# Antibody substitutions on a sheet surface of SirA

The binder, an antibody Fv, covered a run of β-strands and an adjoining helix on SirA, a sporulation inhibitor of replication from Bacillota. This surface mixed exposed isoleucines with histidines, arginines and glutamates. Nothing here was made or assayed, and all structures and binding effects are computed predictions.

Target sequence: MKYMIYEYATGMEKLFEQYPHLKDYFDSLTLDNNYLIQLMECAYKNVDYLNDVIYSALSKRQEYHRIGHLHIFENQLTHEIIRLEVKKYAIEVESRDKNNIFFDILYHNLKSYVIINGNL

Starting design: VH: QVQLVQSGAEVKKPGASVKVSCKASGYTLTKFIIHWVRQAPGQRLEWMGWIDLSNGYKKYSQKFQGRVTITRDTSASTAYMELSSLRSEDTAVYYCAGNIAEPSSAGYMAYWGQGTLVTVSS VL: DIQMTQSPSTLSASVGDRVTITCRASQSVRDYLAWYQQKPGKAPKLLIYDASSLQSGVPSRFSGSGSGTEFTLTISSLQPDDFATYYCQQYYSVSFTFGQGTKVEIK

Predicted starting complex, target first:
């Protein structure tokens, strides 16, 4: 499966606490449109800091590989490959399951986020 | 435009080492991943490893682990590939190739150097 | 490692022909597949990335299709400049691998 993770900008989490149906609206948006990209820059946090967070957590693992902003965990026994790309305002994950070694790291480092299941 | 320029052709004897340079230049280059790929005469392309020019992170192909060393010079935007214990089977054209390290595209190679012929003969 | 197998190994065609080249992977690479063109004495040139996305500056007569284990490069109307060797490459696994190549020759 392929899914996107977006970390909300400061203040958006409080806005969504006050207006939960607005959160439902944002969670339902298709974020691959140009006009929605501009909305992303206002609503979502730059997540480039996660590149070093992920690297620091996994750099000693033989299964872990990093190419620029692409992070790969390849299980040599099962040949399962988990791919994570840090995009400026989004995290794109491709995996068999949502629960994986990258998600554990992200869970401990993201404050307020939404996960969107999309096939791109 | 991003441009990759490699050092010139080399002739080596078996058992020697070779070091090939690859200089990246261009107005859009802020972060860059350099791959090293070789092609023996009449053979397919073979990936050897990569290095991120911005931070020095690298990965070697398992086939070349122990014989290949990939390094960078940050001040010159240059990557180096050194292959040791050369054999006649290492005769090939050696390419540097790469992509911008920004989100999305590090696995395929949009920019290629001109190639460096390394000939290993006694 | 993921093995990439191209067919045919050699293809003879005339200017104006529709040409198709097949690339098969030993396991799914999803859409992490690129196509390159190489002429003698020259470096490879990227044509297609992500299985079907056309690289900037590449003529629209080139197209890519497929996903998973089977991929096709198509040249809709072969031009004199298209006589070359074509390679597929997977980047799903960190052990990047290339096909053996398909040489397109003048008939």

Binder residues carry H: for the heavy chain or L: for the light chain, and target residues have no prefix. Numbering is sequential along each chain and follows no antibody scheme.

In the starting model, the heavy chain surrounded I67 and reached Y55, H65, R66, H69 and E85. The light chain covered H65, I72, E74, I81, R83 and E94. This design was the first lead, and each mutant was built from and compared with the current lead.

## H:A106G + L:Y92E + L:S93T

This mutant ranked far worse and was set aside. In the lead, H:A106 in CDR-H3 rested on I67. In CDR-L3, L:Y92 lay against I81 and R83, and L:S93 hydrogen-bonded to E74. Replacing a methyl group and an aromatic ring with glycine and a charge may have cost nonpolar contact, but no reliable binding pose emerged to show this.

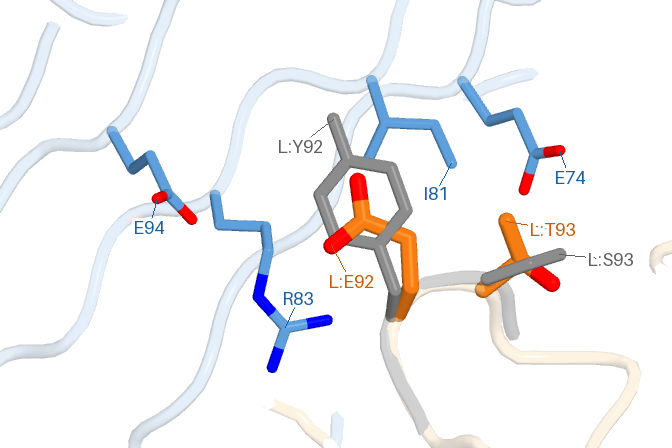
L:Y92E + L:S93T overlaid on the earlier pose near E74, I81, R83 and E94, with old side chains gray, new ones orange and target residues blue. In every panel, a dashed line is a polar contact in that particular model; the text counts only contacts that most of the models share.

## H:Y57L + L:Y32H

The pair gave a large predicted gain and became the current lead. In CDR-H2, leucine kept the tyrosine's contacts with Y55 and R66. In CDR-L1, histidine retained hydrogen bonds to R83 and E94, though it packed only against R83. Its compact ring can both donate and accept hydrogen bonds, which may suit these oppositely charged partners. Still, the contacts hardly explained so large a gain, especially as L:D31 now sat near the like-charged E94.

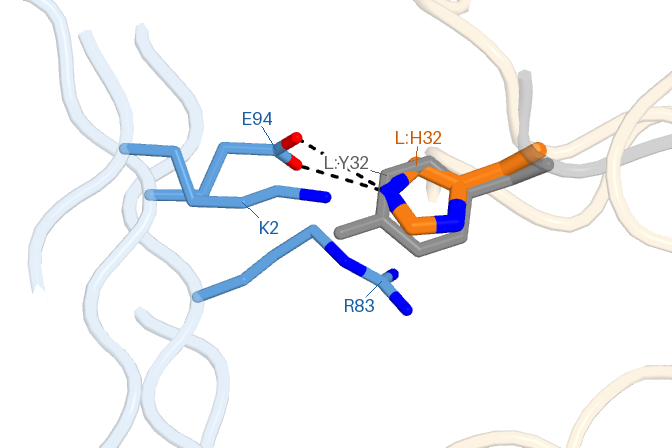
L:Y32H with target residues K2, R83 and E94.

## H:L57E + L:D31Y + L:H32Q

A far poorer predicted binder resulted, with no dependable pose. L:D31Y removed the acid near E94, but the other substitutions replaced the leucine lying on Y55 and R66 and the histidine linking R83 to E94. Any relief of repulsion may have been outweighed, and the lead stood.

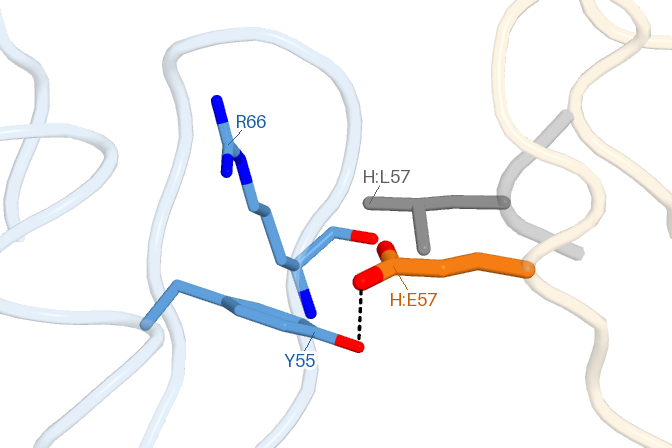
H:L57E beside Y55 and R66.

## H:S104Q + L:H32Y

This combination ranked worse and was dropped. H:S104 had only grazed E85, whereas the longer glutamine reached R83 with a hydrogen bond. The restored tyrosine packed on R83 and E94 but hydrogen-bonded only to E94. Neither the new heavy-chain bond nor the end of the close approach between L:D31 and E94 was enough to rescue the mutant.

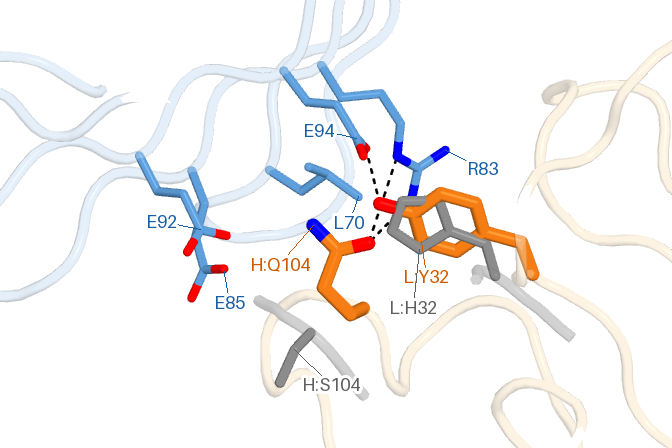
L:H32Y + H:S104Q among L70, R83, E85, E92 and E94.

## L:S93E + L:V94G

The predicted loss was large, and the mutant had no trustworthy pose. L:S93 had hydrogen-bonded to E74, as had the backbone of L:V94, whose side chain lay on H65 and I72. A glutamate could repel E74, while glycine would remove the packing and could loosen CDR-L3. Neither was kept.

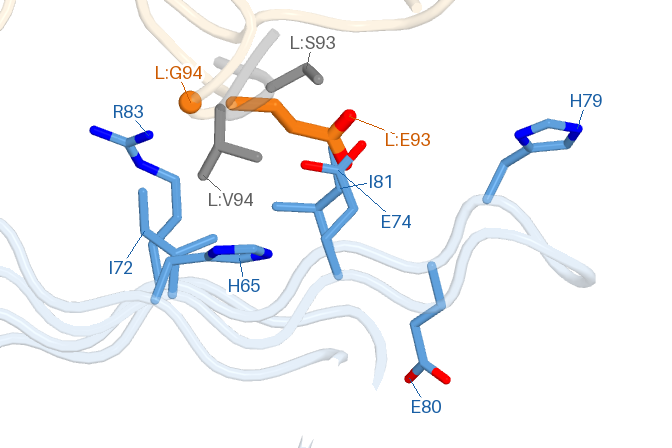
L:V94G + L:S93E overlaid on the earlier pose near H65, I72, E74, I81 and R83.

## H:I33V + L:H32Y

This mutant was a poorer predicted binder than the lead. In CDR-H1, valine still touched I67 despite being a carbon smaller. The tyrosine again bonded to E94 but lacked histidine's bond to R83. Either change could have contributed, and both were discarded.

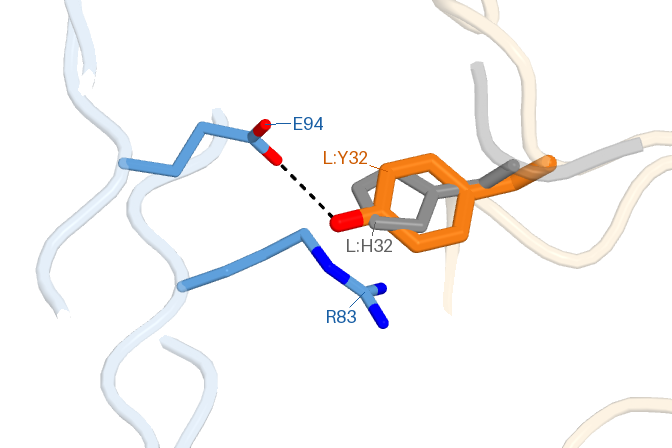
L:H32Y next to R83 and E94.

## H:L57V + H:K59F + H:S104T

The ranking was essentially unchanged, so the lead stayed. The shorter valine held Y55 but lost R66, phenylalanine replaced lysine against H65, and threonine turned a glancing contact with E85 into a hydrogen bond. These effects may have cancelled, or each may have been small.

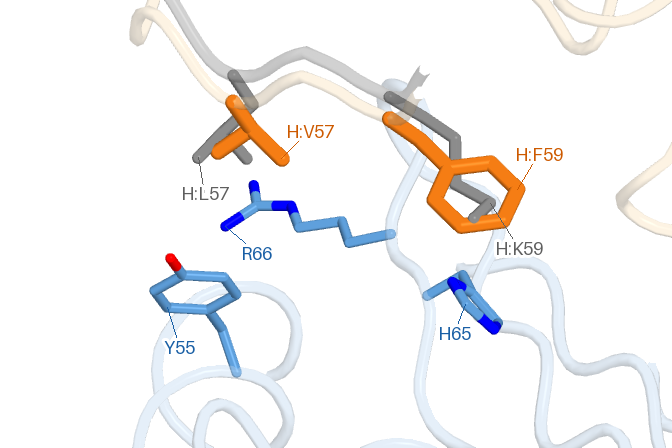
H:L57V + H:K59F alongside Y55, H65 and R66.

## H:S104G + H:A106G

The two glycines ranked better and were carried forward. H:G104 formed a backbone hydrogen bond to E85, which serine had only brushed. H:G106 gave up alanine's contact with I67 and lightly touched L70, while H:P103 gained packing on K87. Glycine allows backbone angles that other residues disfavor, so CDR-H3 may have settled more comfortably on the sheet. H:A106G was thus acceptable here, although the first mutant had also carried it.

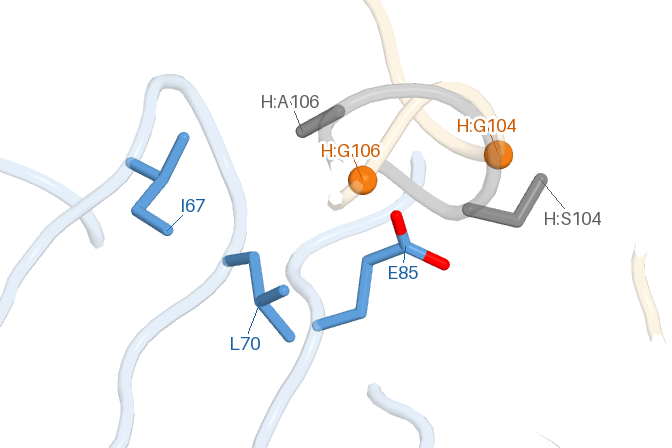
H:S104G + H:A106G near I67, L70 and E85.

## L:H32Y + L:V94S

This pair ranked far worse and was not retained. It altered both the histidine, now packed on and bonded to R83 and E94, and the valine covering H65 and I72. No convincing pose was obtained, leaving each substitution's share uncertain.

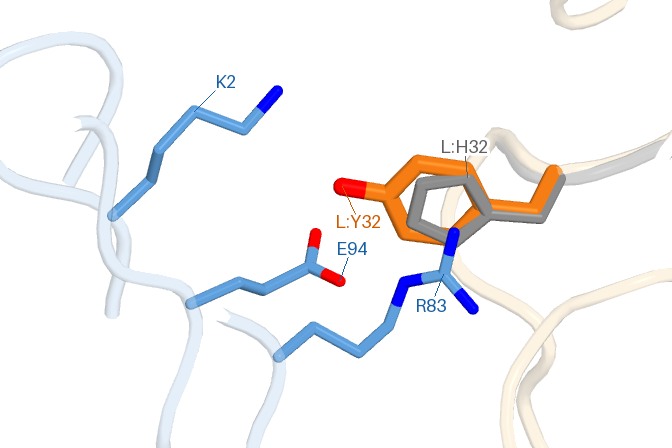
L:H32Y overlaid on the earlier pose beside K2, R83 and E94.

## H:I33V + L:H32Y

On the glycine-bearing lead, this pair again gave a predicted loss. Valine stayed on I67, and tyrosine kept the packing and the E94 hydrogen bond but lost the bond to R83. L:R30 gained a salt bridge to E94, which apparently did not compensate. The lead was unchanged.

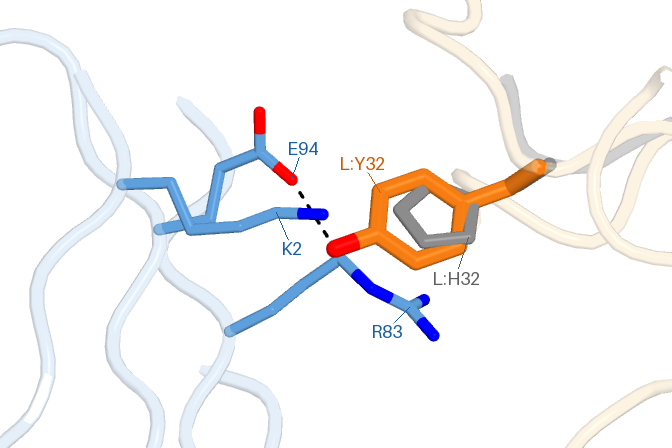
L:H32Y with K2, R83 and E94.

## H:L57E + L:Y92W

The mutant ranked worse and was rejected. Glutamate touched Y55 but no longer R66, despite their opposite charges. Tryptophan spread over I81, R83 and E94 but lost the backbone hydrogen bond to R83. L:H32 also lost its R83 bond and L:R30 its packing on E94, suggesting that the larger ring crowded its neighbors.

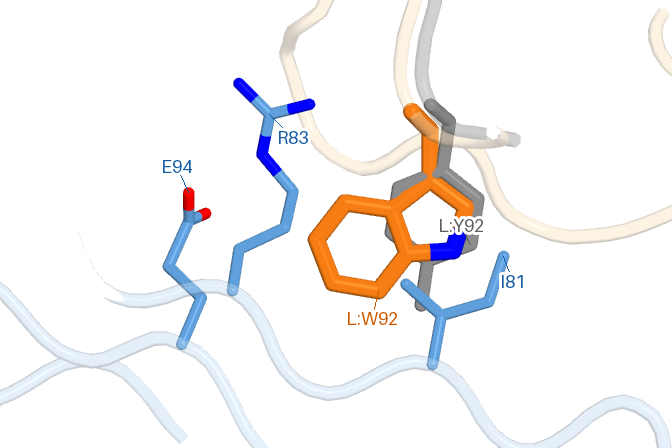
L:Y92W against I81, R83 and E94.

## L:R30F + L:D31Y

These CDR-L1 substitutions brought a large predicted loss and were left behind. Arginine had packed on E94, whereas phenylalanine made only marginal contact. Tyrosine removed the nearby negative charge and hydrogen-bonded to E92. Losing a long, positive side chain beside E94 plausibly cost more than this supplied.

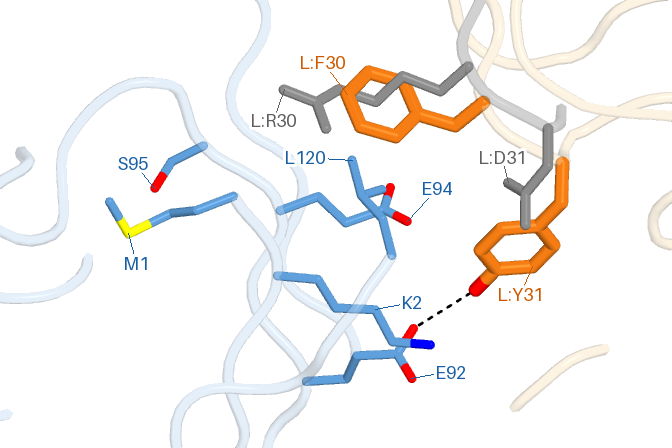
L:D31Y + L:R30F near K2, E92 and E94.

## H:G107T + L:Y92V + L:V94S

This mutant was a better predicted binder and took over as the current lead. Threonine packed on I67, where glycine had made no lasting contact. L:V92 gave up packing on R83 but kept the backbone bond to it and the contact with I81. L:S94 lost I72, stayed against H65 and hydrogen-bonded to H65 and E74.

Elsewhere, L:Q27 and L:R30 gained bonds to the backbones of H79 and I81, respectively, although L:R30 neared the like-charged R83 and H:W50 lost contact with R66. The smaller light-chain residues may have allowed a closer fit. L:V94S had also appeared in a large loss, so its value probably depended on its neighbors.

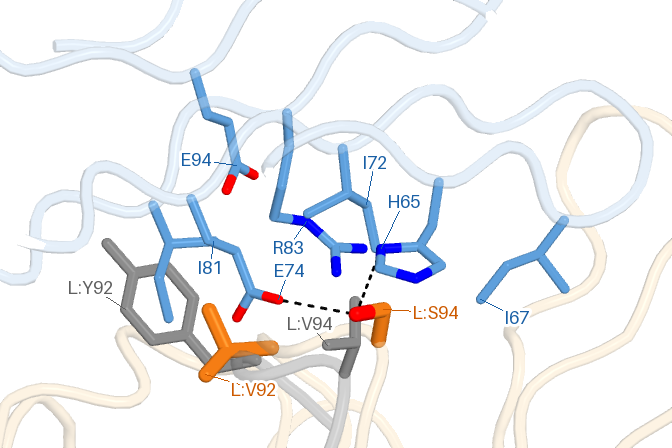
L:V94S + L:Y92V among H65, I72, E74, I81 and R83.

## H:E102H + L:S94Y

The pair ranked worse and was not adopted. H:E102 had skimmed H69 and E85, and histidine skimmed only H69. Tyrosine packed on H65 and E74 without serine's hydrogen bonds. H:D52 lost its bond to the G68 backbone, H:K59 left H65 and H:P103 left H69, hinting that the heavy chain had shifted.

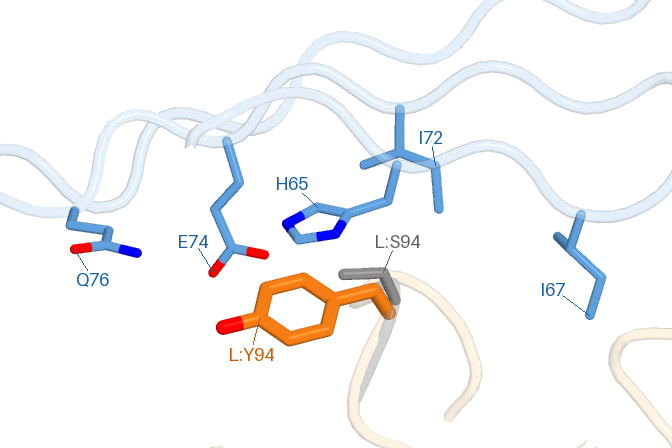
L:S94Y near H65, I72 and E74.

## L:Y91W + L:S94Q

This was a far poorer predicted binder, and the lead held. Tryptophan preserved the backbone bond to R83. Glutamine stayed against H65 but lost the hydrogen bonds to H65 and E74, so polarity alone did not replace serine. L:F96 also lost contact with I67, perhaps because the added bulk displaced CDR-L3.

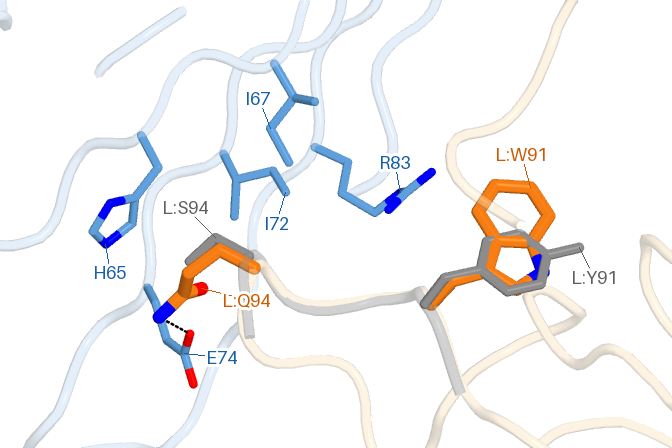
L:S94Q + L:Y91W near H65, I67, E74 and R83.

## The resulting design

The best design carried H:Y57L + H:S104G + H:A106G + H:G107T + L:Y32H + L:Y92V + L:V94S. It ranked far better than the start and had a confidently predicted interface. Because the substitutions arrived in groups, none could be credited alone.

Final design: VH: QVQLVQSGAEVKKPGASVKVSCKASGYTLTKFIIHWVRQAPGQRLEWMGWIDLSNGLKKYSQKFQGRVTITRDTSASTAYMELSSLRSEDTAVYYCAGNIAEPGSGTYMAYWGQGTLVTVSS VL: DIQMTQSPSTLSASVGDRVTITCRASQSVRDHLAWYQQKPGKAPKLLIYDASSLQSGVPSRFSGSGSGTEFTLTISSLQPDDFATYYCQQYVSSSFTFGQGTKVEIK

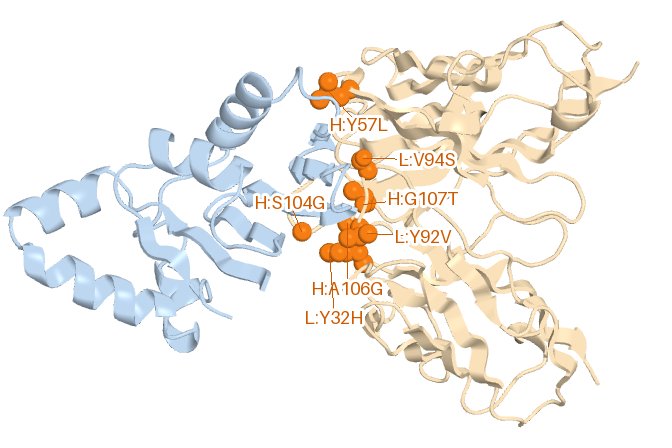
The whole final complex, with the target pale blue, the binder pale orange and side chains that differ from the start as orange spheres.

## What the predictions favor on SirA

The predictions favored nonpolar contact around I67, supplied by H:I33, H:W50, H:T107 and L:F96, and a leucine at H:57 against Y55 and R66, though valine passed in one combination. In CDR-H3, they favored glycines at H:104 and H:106, with the backbone bonded to E85 and H:P103 resting on H69 and K87.

At R83 and E94, they favored histidine at L:32, arginine at L:30, and backbone bonds to R83 from L:91 and L:92, with a compact valine on I81. Near H65 and E74, the preferred design had small hydroxyl side chains at L:93 and L:94.

Changes to avoid, all judged in combination, were glutamate at H:57, L:92 or L:93, tryptophan at L:91 or L:92, glycine or a large residue at L:94, and replacement of L:R30 or L:H32. New hydrogen bonds or broader packing often went with a predicted loss when existing contacts to R83, E94 or E74 were given up.